A helical minibinder against an SRPBCC family protein

The starting design was a helical minibinder of 73 residues, which laid its first two helices against an SRPBCC family protein from a Candidatus Bathyarchaeota archaeon.

Target sequence: MPTAESKITVKAKVEEIYGFLRDLRNIGRCLGVVEEINLVDGEAIWILKTQQARITRTREVRAKYITLEENKRIIWEAKGGNLYIHGEFIFKTNSEIEVNVKLTFEVLGPLGAILRPMISITIGSRLESLIQYLKENVEASHTLIHKPV

Starting binder sequence: MKMTKEERERKKAELQLFVLDRVLEKEGVTIEQLREVLKAVQAAYDARGGMTEEEALREGEKRLRILMEEAAQ

Computed backbone of the complex, before any changes:
Amino acid sequence: MPTAESKITVKAKVEEIYGFLRDLRNIGRCLGVVEEINLVDGEAIWILKTQQARITRTREVRAKYITLEENKRIIWEAKGGNLYIHGEFIFKTNSEIEVNVKLTFEVLGPLGAILRPMISITIGSRLESLIQYLKENVEASHTLIHKPV
Amino acid sequence: MKMTKEERERKKAELQLFVLDRVLEKEGVTIEQLREVLKAVQAAYDARGGMTEEEALREGEKRLRILMEEAAQ
């Protein structure tokens, strides 16, 4: 099961980080495989970029939260066709906020066995991109809040 | 600067995904044929120490043609 995990320090308040991730549109934008996002009944439909959709035989996935522990943990998933995506954010409040980020990409069906080795090799780079997008959005917002006049 | 082992493996995986994408546009390709095509691309990459997208696709299509001809017998 292709999985990547990383622990990072984020220079923002935990409420700001949690609040950003409480929007499934923001999580979808972080992943880099989503072309369009539509909100439906508290969930999100993530339309995959064309090449990703062709390779996985999956045009779209439905994203939802599985676990929400305010300022402590977020577990979410997105499912559709042959694709299953799972993610976890765990927050620790030390001198700065530490965030443990876990990402899993599974492709089911006959293509899954073929794709899994290639996904396992590339998932780390995808996690790095997710982390960079997260930091750019929450650290900039934190900076604006504390910016002197 | 020389590519790291990790960078070489990532590039190889990307080339295999590129070939897979193009092969999947064709009809009648079986899962076993896909597996053999990707093995052929991997073997050629390893022997040459790298490949372009065009070279990888040519290698994959050559293998697929042979496999489809064999299946027709």
């Amino acid at each position: 099961m292709p999985t990547a995990e990383s622990k990072i320090t984020v220079k923002a308040k935990v409420e700001e980080i949690y609040g950003f991730l409480r929007d499934l549109r923001n999580i979808g934008r972080c992943l880099g495989v989503v072309e369009e996002i539509n909100l439906v009944d508290g969930e999100a439909i993530w339309i995959l970029k064309t090449q990703q959709a062709r390779i996985t035989r999956t045009r779209e996935v439905r994203a939802k939260y599985i676990t929400l522990e305010e300022n402590k943990r977020i577990i979410w998933e997105a499912k559709g066709g042959n694709l299953y995506i799972h993610g976890e954010f765990i927050f620790k409040t030390n001198s700065e906020i530490e965030v443990n980020v876990k990402l899993t990409f599974e492709v089911l069906g006959p293509l899954g066995a073929i794709l899994r080795p290639m996904i396992s090799i590339t998932i780390g780079s995808r996690l790095e991109s997710l982390i960079q997008y997260l930091k750019e959005n929450v650290e900039a917002s934190h900076t604006l809040i504390h910016k002197p006049v | 600067m020389k590519m790291t082992k990790e960078e070489r493996e990532r590039k190889k995986a990307e080339l295999q995904l590129f070939v897979l994408d193009r092969v999947l546009e064709k009809e009648g390709v079986t899962i076993e044929q896909l597996r053999e095509v990707l093995k052929a691309v991997q073997a050629a990459y390893d022997a040459r120490g790298g490949m372009t997208e065009e070279e990888a696709l040519r290698e994959g299509e050559k293998r697929l043609r042979i496999l489809m001809e064999e299946a027709a017998q």

On the binder's first helix, A13, Q16, L17 and L20 covered a hydrophobic patch made of the target's I55, L115, M118 and I121. Further along, D21 and E25 formed salt bridges with the target's R54, while the binder's R22 brought a like charge close to that arginine. From the second helix, I31 leaned on the target's P110 and I114, and L34 also met I114. All the structures and binding effects described here were predicted by computation, and none was measured in a laboratory. Each trial altered the current lead, initially the starting design, and was judged against it.

Trial 1 combined L17->K and I31->S. The leucine had rested on the target's I55 and M118, and the isoleucine on P110 and I114. Predicted binding was weaker, and the starting design stayed. The variant could not be placed reliably on the target. Putting a charge and a small polar group into hydrophobic contacts probably cost packing, though the two effects could not be separated.

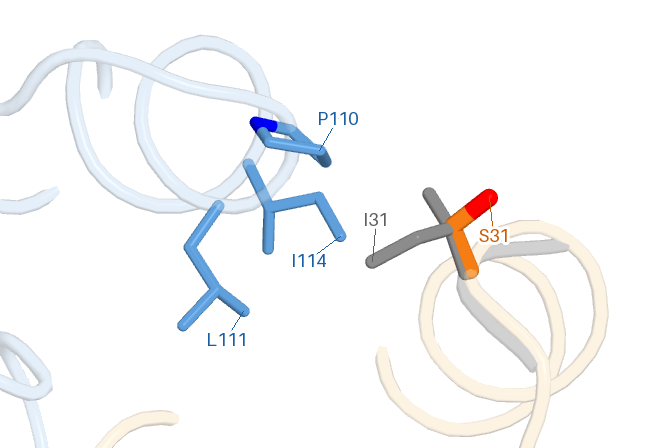
I31->S near the target's P110, L111 and I114, overlaid on the earlier design's pose, with the old side chain gray, the new one orange and target residues blue. The close-ups each come from a single predicted structure, whose polar contacts are dashed; only those that persist from model to model count as bonds in the text.

Trial 2 paired D21->Y with R35->W. The aspartate had formed a salt bridge with the target's R54, while the arginine only grazed the target's A113 and I114. This pair lowered predicted affinity and was dropped. No dependable bound arrangement emerged. Losing the acid may have hurt, as may the bulk of either ring.

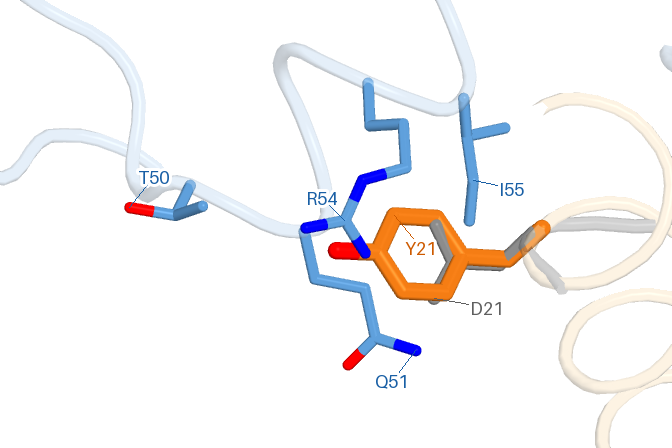
D21->Y overlaid on the earlier design's pose, with the target's T50, Q51, R54 and I55.

Trial 3 made the single replacement L20->V, where the leucine lay against the target's L115. Predicted binding became much stronger, and this variant became the current lead. Valine kept the L115 contact, and the binder's R22 no longer sat close to the target's R54. A shorter side chain may have let the helix settle differently, easing the repulsion between those positive charges.

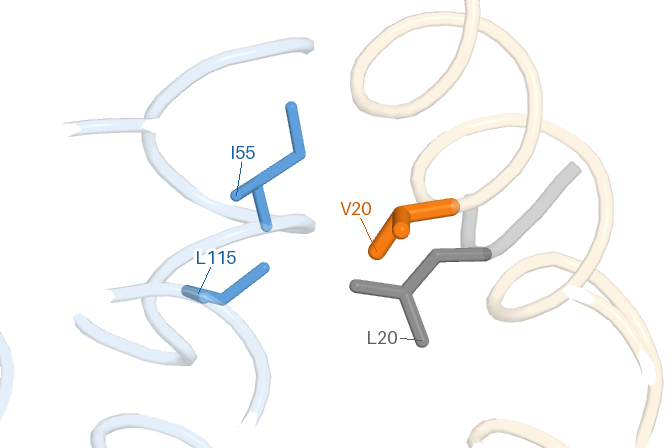
L20->V beside the target's I55 and L115.

In trial 4, L38->K changed a second-helix leucine that only brushed the target's I114 and M118. Predicted affinity fell sharply, so the leucine stayed. The lysine reached M118, but the binder's V20 lost its hold on the target's L115. A charge beside this hydrophobic patch may have disturbed the neighbouring packing.

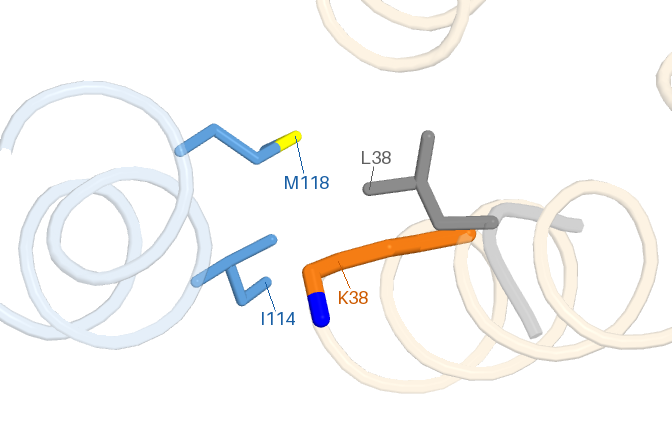
L38->K with the target's I114 and M118.

Trial 5 brought together L17->F and K62->E. The leucine touched the target's I55 and M118, whereas the lysine, on the third helix, had no lasting contact with the target. Predicted affinity was higher, and both replacements passed into the current lead. Phenylalanine kept the old partners and added the target's I119 and T122, while E62 remained out of contact. Fuller coverage by the ring was a plausible explanation, but a contribution from the charge reversal could not be excluded.

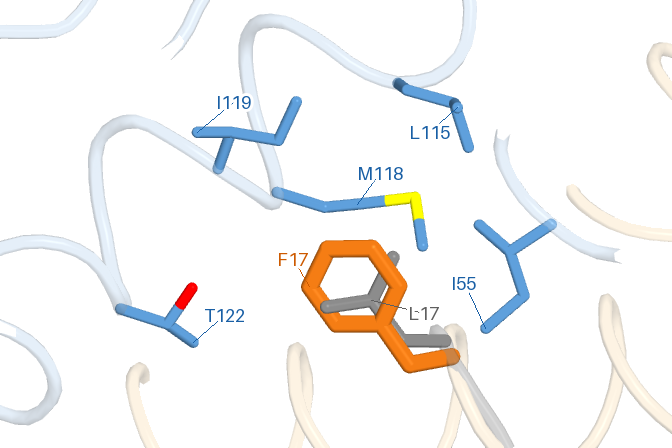
L17->F among the target's I55, L115, M118, I119 and T122.

Trial 6 introduced F17->Y and V29->L. The phenylalanine lay against the target's I55, M118, I119 and T122, and the valine, in a binder loop, skimmed the target's R57. The result was much weaker predicted binding, and neither replacement was kept. The variant's position on the target was uncertain. Tyrosine's hydroxyl might have been hard to accommodate in a largely nonpolar site, although the loop replacement could also have been responsible.

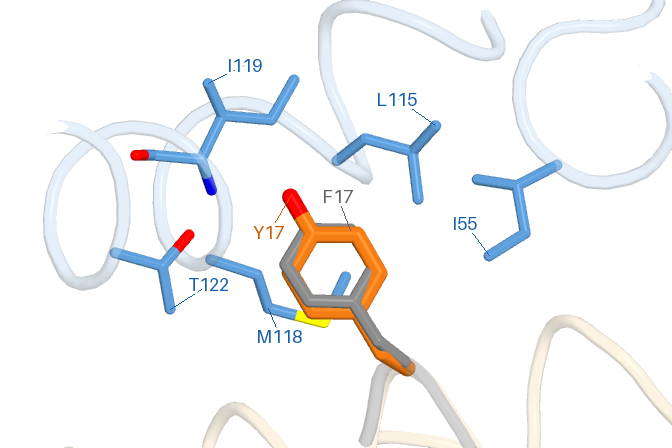
F17->Y with the target's I55, L115, M118, I119 and T122.

Trial 7 changed that same phenylalanine alone, with F17->E. Predicted affinity was far lower, leaving the current lead in place. Of the ring's partners, glutamate retained only the target's M118. The binder's Q16 also came away from M118, and its V20 from the target's L115. An acid is costly to shield from water, and exchanging the ring for one apparently loosened this whole stretch of helix.

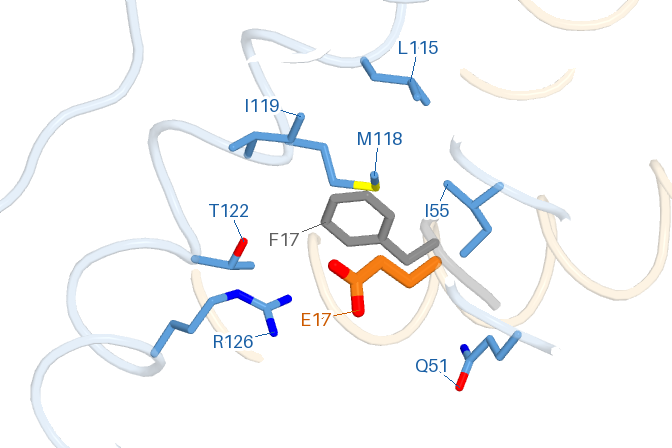
F17->E with the target's Q51, I55, L115, M118, I119, T122 and R126.

Trial 8 applied L38->K to the lead that now carried F17 and E62, with the leucine still in light contact with the target's I114 and M118. Predicted binding weakened greatly, and the variant was discarded. Lysine again met M118, and this time the binder's V20 lost both I55 and L115 on the target. The repetition suggested that position 38 influenced how the first helix sat.

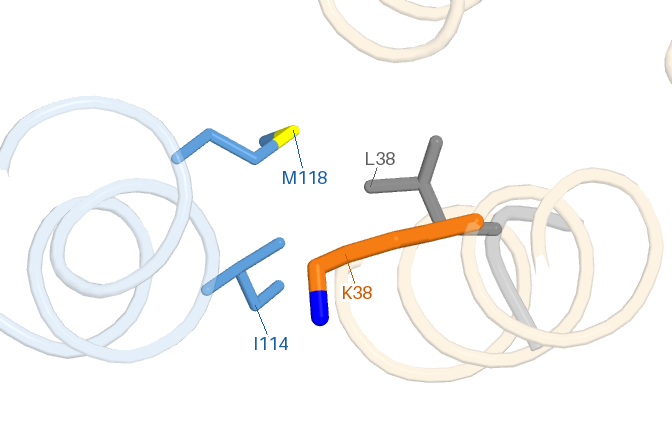
L38->K next to the target's I114 and M118.

Trial 9 was V20->F, at a valine that by now touched both I55 and L115 of the target. It gave much lower predicted affinity, and valine was retained. The ring kept both partners, while the binder's L24 gained contact with the target's I55 and its L38 with M118. These contacts did not explain the loss. One possibility was that the ring was too large for the surfaces to fit comfortably.

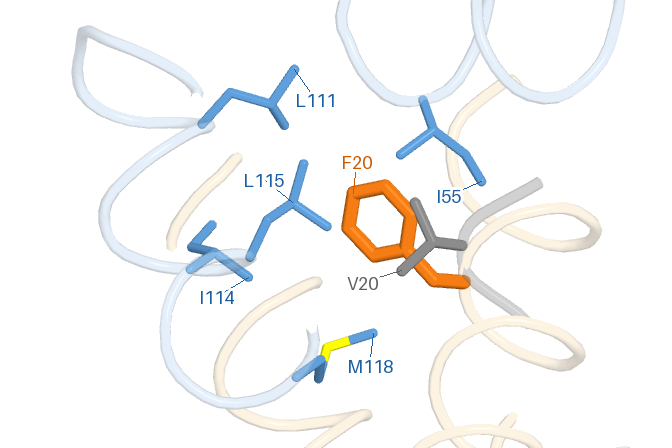
V20->F among the target's I55, L111, I114, L115 and M118.

Trial 10 used L38->W, exchanging the leucine at the fringe of the target's I114 and M118 for tryptophan. Predicted binding was far weaker, and the current lead stood. No trustworthy placement was found. The large indole may have crowded either the target or the binder's own helices.

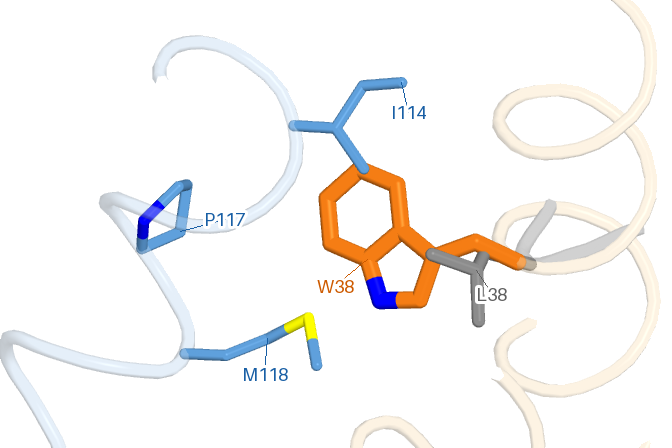
L38->W overlaid on the earlier design's pose, near the target's I114, P117 and M118.

Trial 11 joined E14->Q to E25->L. The binder's E14 had only a glancing contact with the target's T122, and its E25 rested against the target's R54. Predicted affinity dropped steeply, so both glutamates stayed. Glutamine and leucine made the same contacts as the residues they replaced, which left the drop unexplained. Removing negative charge may have reduced attraction to the target's nearby arginines.

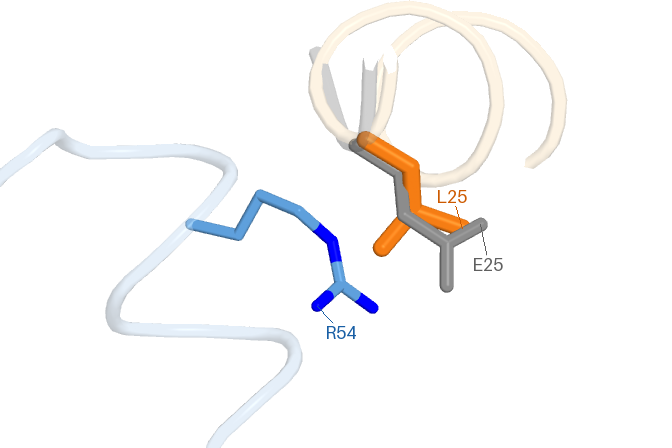
E25->L beside the target's R54.

Trial 12 combined A13->L and D21->S. The alanine sat on the target's M118 and I121. The aspartate touched the target's Q51 and I55, and held R54 through a salt bridge and a backbone hydrogen bond. Together the replacements made predicted binding much weaker, and they were set aside. Leucine kept only I121, and serine only I55. The binder's R10 gained contact with the target's I121 and its V20 with M118, but Q16, F17 and V20 each lost a former partner. Extra bulk at 13, the missing salt bridge, or both may have shifted the helix.

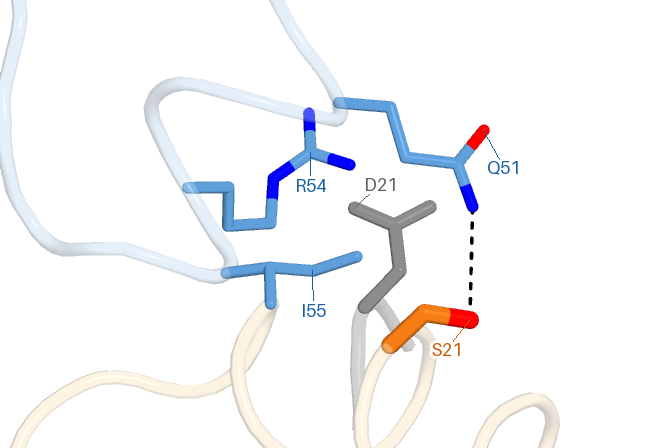
D21->S with the target's Q51, R54 and I55.

In trial 13, V20->L restored the original residue where valine touched the target's I55 and L115. Predicted affinity was much lower, and the current lead was unchanged. Leucine reached I55 but missed L115. Taken with the phenylalanine result, this pointed to a site that preferred a compact hydrophobic side chain.

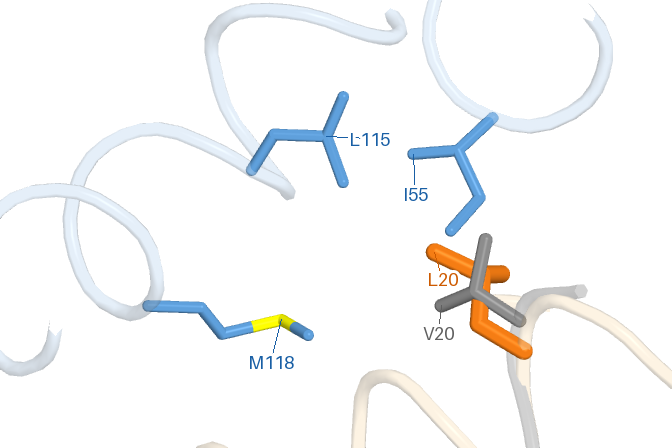
V20->L with the target's I55, L115 and M118.

Trial 14 paired D21->N, at the aspartate bound to the target's R54, with L38->I, at the leucine grazing the target's I114 and M118. Predicted binding weakened, and neither was carried forward. Asparagine still touched the target's Q51 and I55 but lost the salt bridge and hydrogen bond to R54. Isoleucine pressed on M118, and the binder's V20 left the target's L115. Since asparagine is close to aspartate in shape, the lost charge was a likely cost, though the isoleucine could have shared the blame.

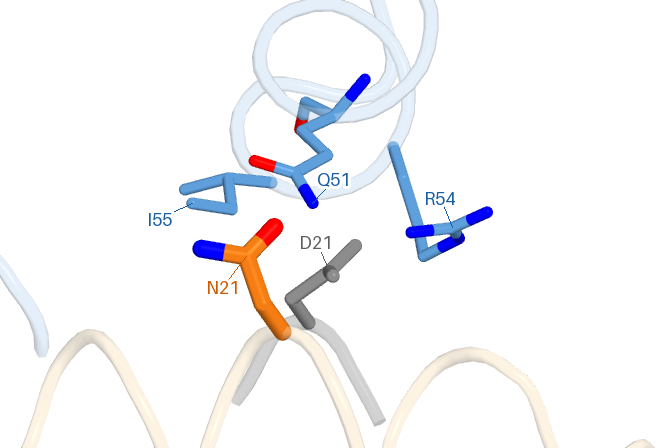
D21->N beside the target's Q51, R54 and I55.

Trial 15 made Q16->M, where glutamine lay against the target's M118. Predicted affinity rose, and methionine joined the current lead. The new side chain met the same target residue. The likely benefit was chemical, since a flexible nonpolar chain suits a methionine neighbour better than an amide that prefers water or hydrogen bonds.

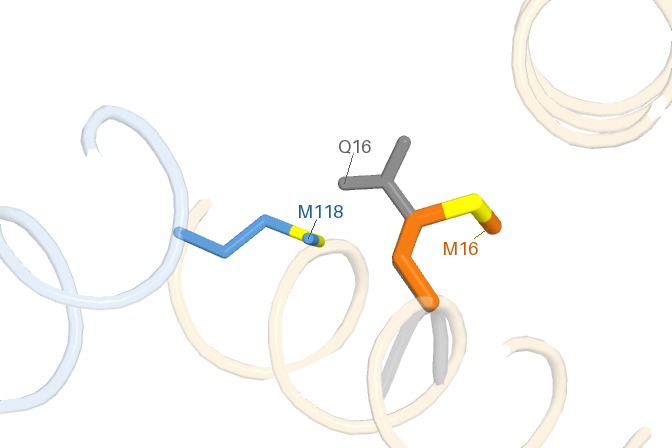
Q16->M beside the target's M118.

Trial 16 put E9->N together with L38->K. The glutamate lightly touched the target's I121, and the leucine the target's I114 and M118. Predicted binding was much weaker, and the pair was dropped. Asparagine still only skimmed I121, while lysine met M118. The binder's E25 gained a salt bridge with the target's R54, but its V20 lost I55 and L115. This resembled the earlier behaviour of lysine alone, making it the likelier cause.

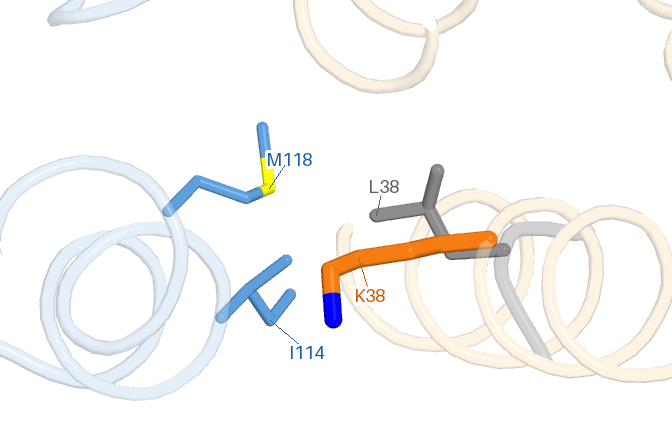
L38->K near the target's I114 and M118.

Trial 17 was L34->T, at a second-helix leucine in slight contact with the target's L111 and I114. Lower predicted affinity followed, and the leucine remained. Threonine settled against I114, and the binder's E25 formed a salt bridge with the target's R57. However, the binder's R10 lost its hydrogen bond to the target's S125, and V20 lost the target's L115. The smaller, more polar residue may have altered how the helices supported each other.

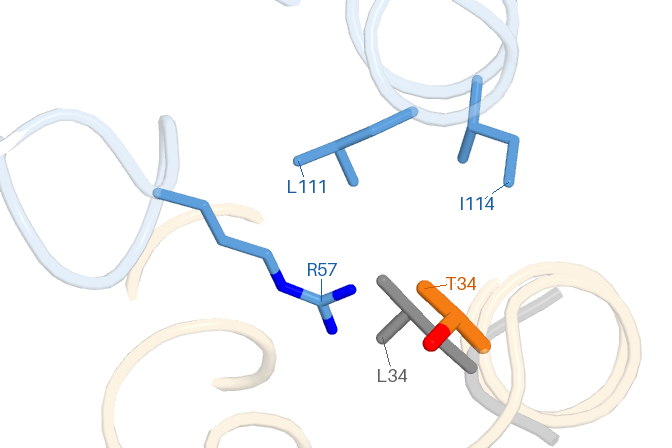
L34->T with the target's R57, L111 and I114.

Trial 18 made F17->V, removing the ring that spanned the target's I55, M118, I119 and T122. Predicted binding was weaker, so phenylalanine was kept. Valine reached only M118. New contacts from the binder's E25 to the target's R54, and from L38 to M118, did not compensate. Valine was suitably nonpolar but probably too short to fill the site.

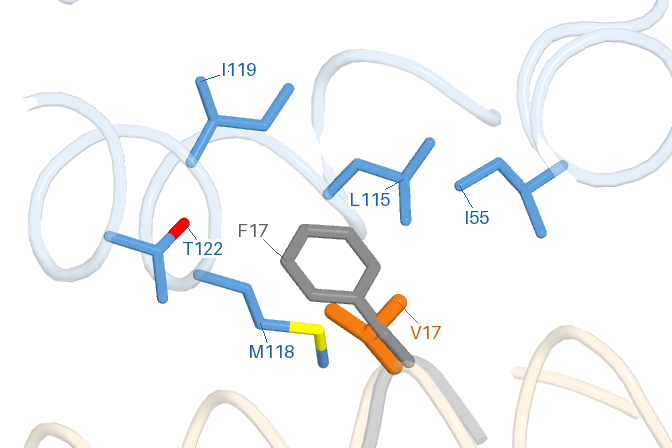
F17->V among the target's I55, L115, M118, I119 and T122.

Trial 19 placed a larger ring in that same site with F17->W. Predicted affinity was lower, and the current lead held. Tryptophan kept the phenylalanine's partners, added the target's L115 and formed a hydrogen bond to T122. Elsewhere, the binder's V20, D21 and E25 gained interactions, but R10 lost the target's S125, A13 lost M118, and D21 lost I55. The indole may have won its contacts by nudging the rest of the helix out of place.

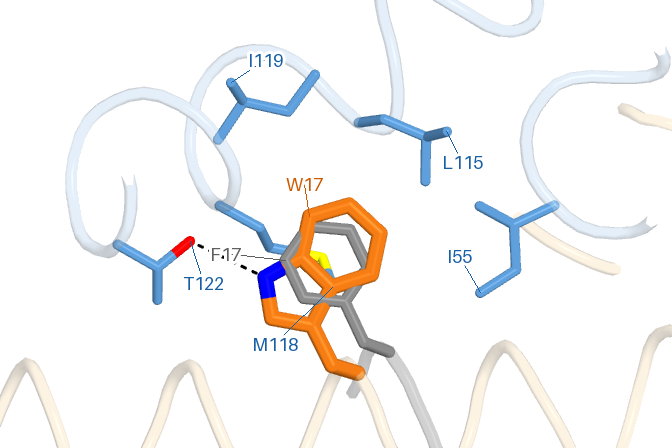
F17->W among the target's I55, L115, M118, I119 and T122.

The best design overall was the one from trial 15, carrying Q16->M, L17->F, L20->V and K62->E. Its predicted binding was much stronger than that of the starting design, and its interface was modelled with confidence.

Final binder sequence: MKMTKEERERKKAELMFFVVDRVLEKEGVTIEQLREVLKAVQAAYDARGGMTEEEALREGEERLRILMEEAAQ

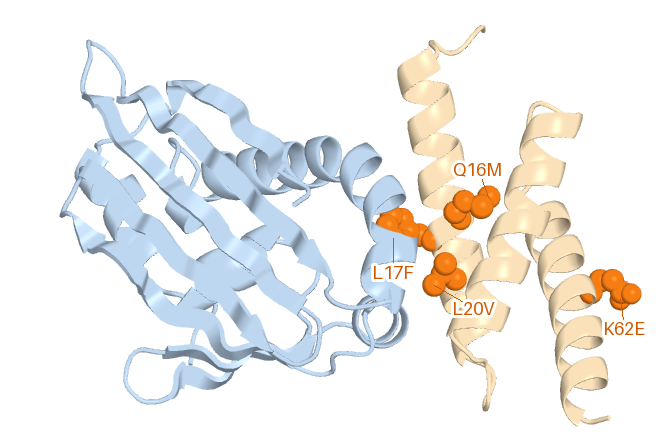
The whole final complex, with the target pale blue, the binder pale orange and the side chains that differ from the start as orange spheres.

For this target, the predictions favored a closely fitted hydrophobic face on the binder's first helix. Position 17 did best with phenylalanine across the target's I55, M118, I119 and T122, ahead of smaller, larger or charged residues. Position 20 preferred compact valine against the target's I55 and L115, and position 16 preferred methionine to glutamine beside M118. Alanine remained at 13, on the target's M118 and I121, though its replacement was tested only in a pair.

Around that face, the predictions favored keeping D21 paired with the target's R54 and keeping E25 nearby, again on the evidence of paired replacements. In the final model, the binder's R10 formed a hydrogen bond to the target's S125, and its V29 a backbone hydrogen bond to R57. The binder's L24 met the target's R54, I31 covered P110 and L111, and R35 lay on I114. Leucines at 34 and 38 were favored despite touching the target only lightly. The things to avoid, by these predictions, were charge at 17 or 38, extra bulk at 17, 20 or 38, and new contacts gained at the expense of the first helix's fit.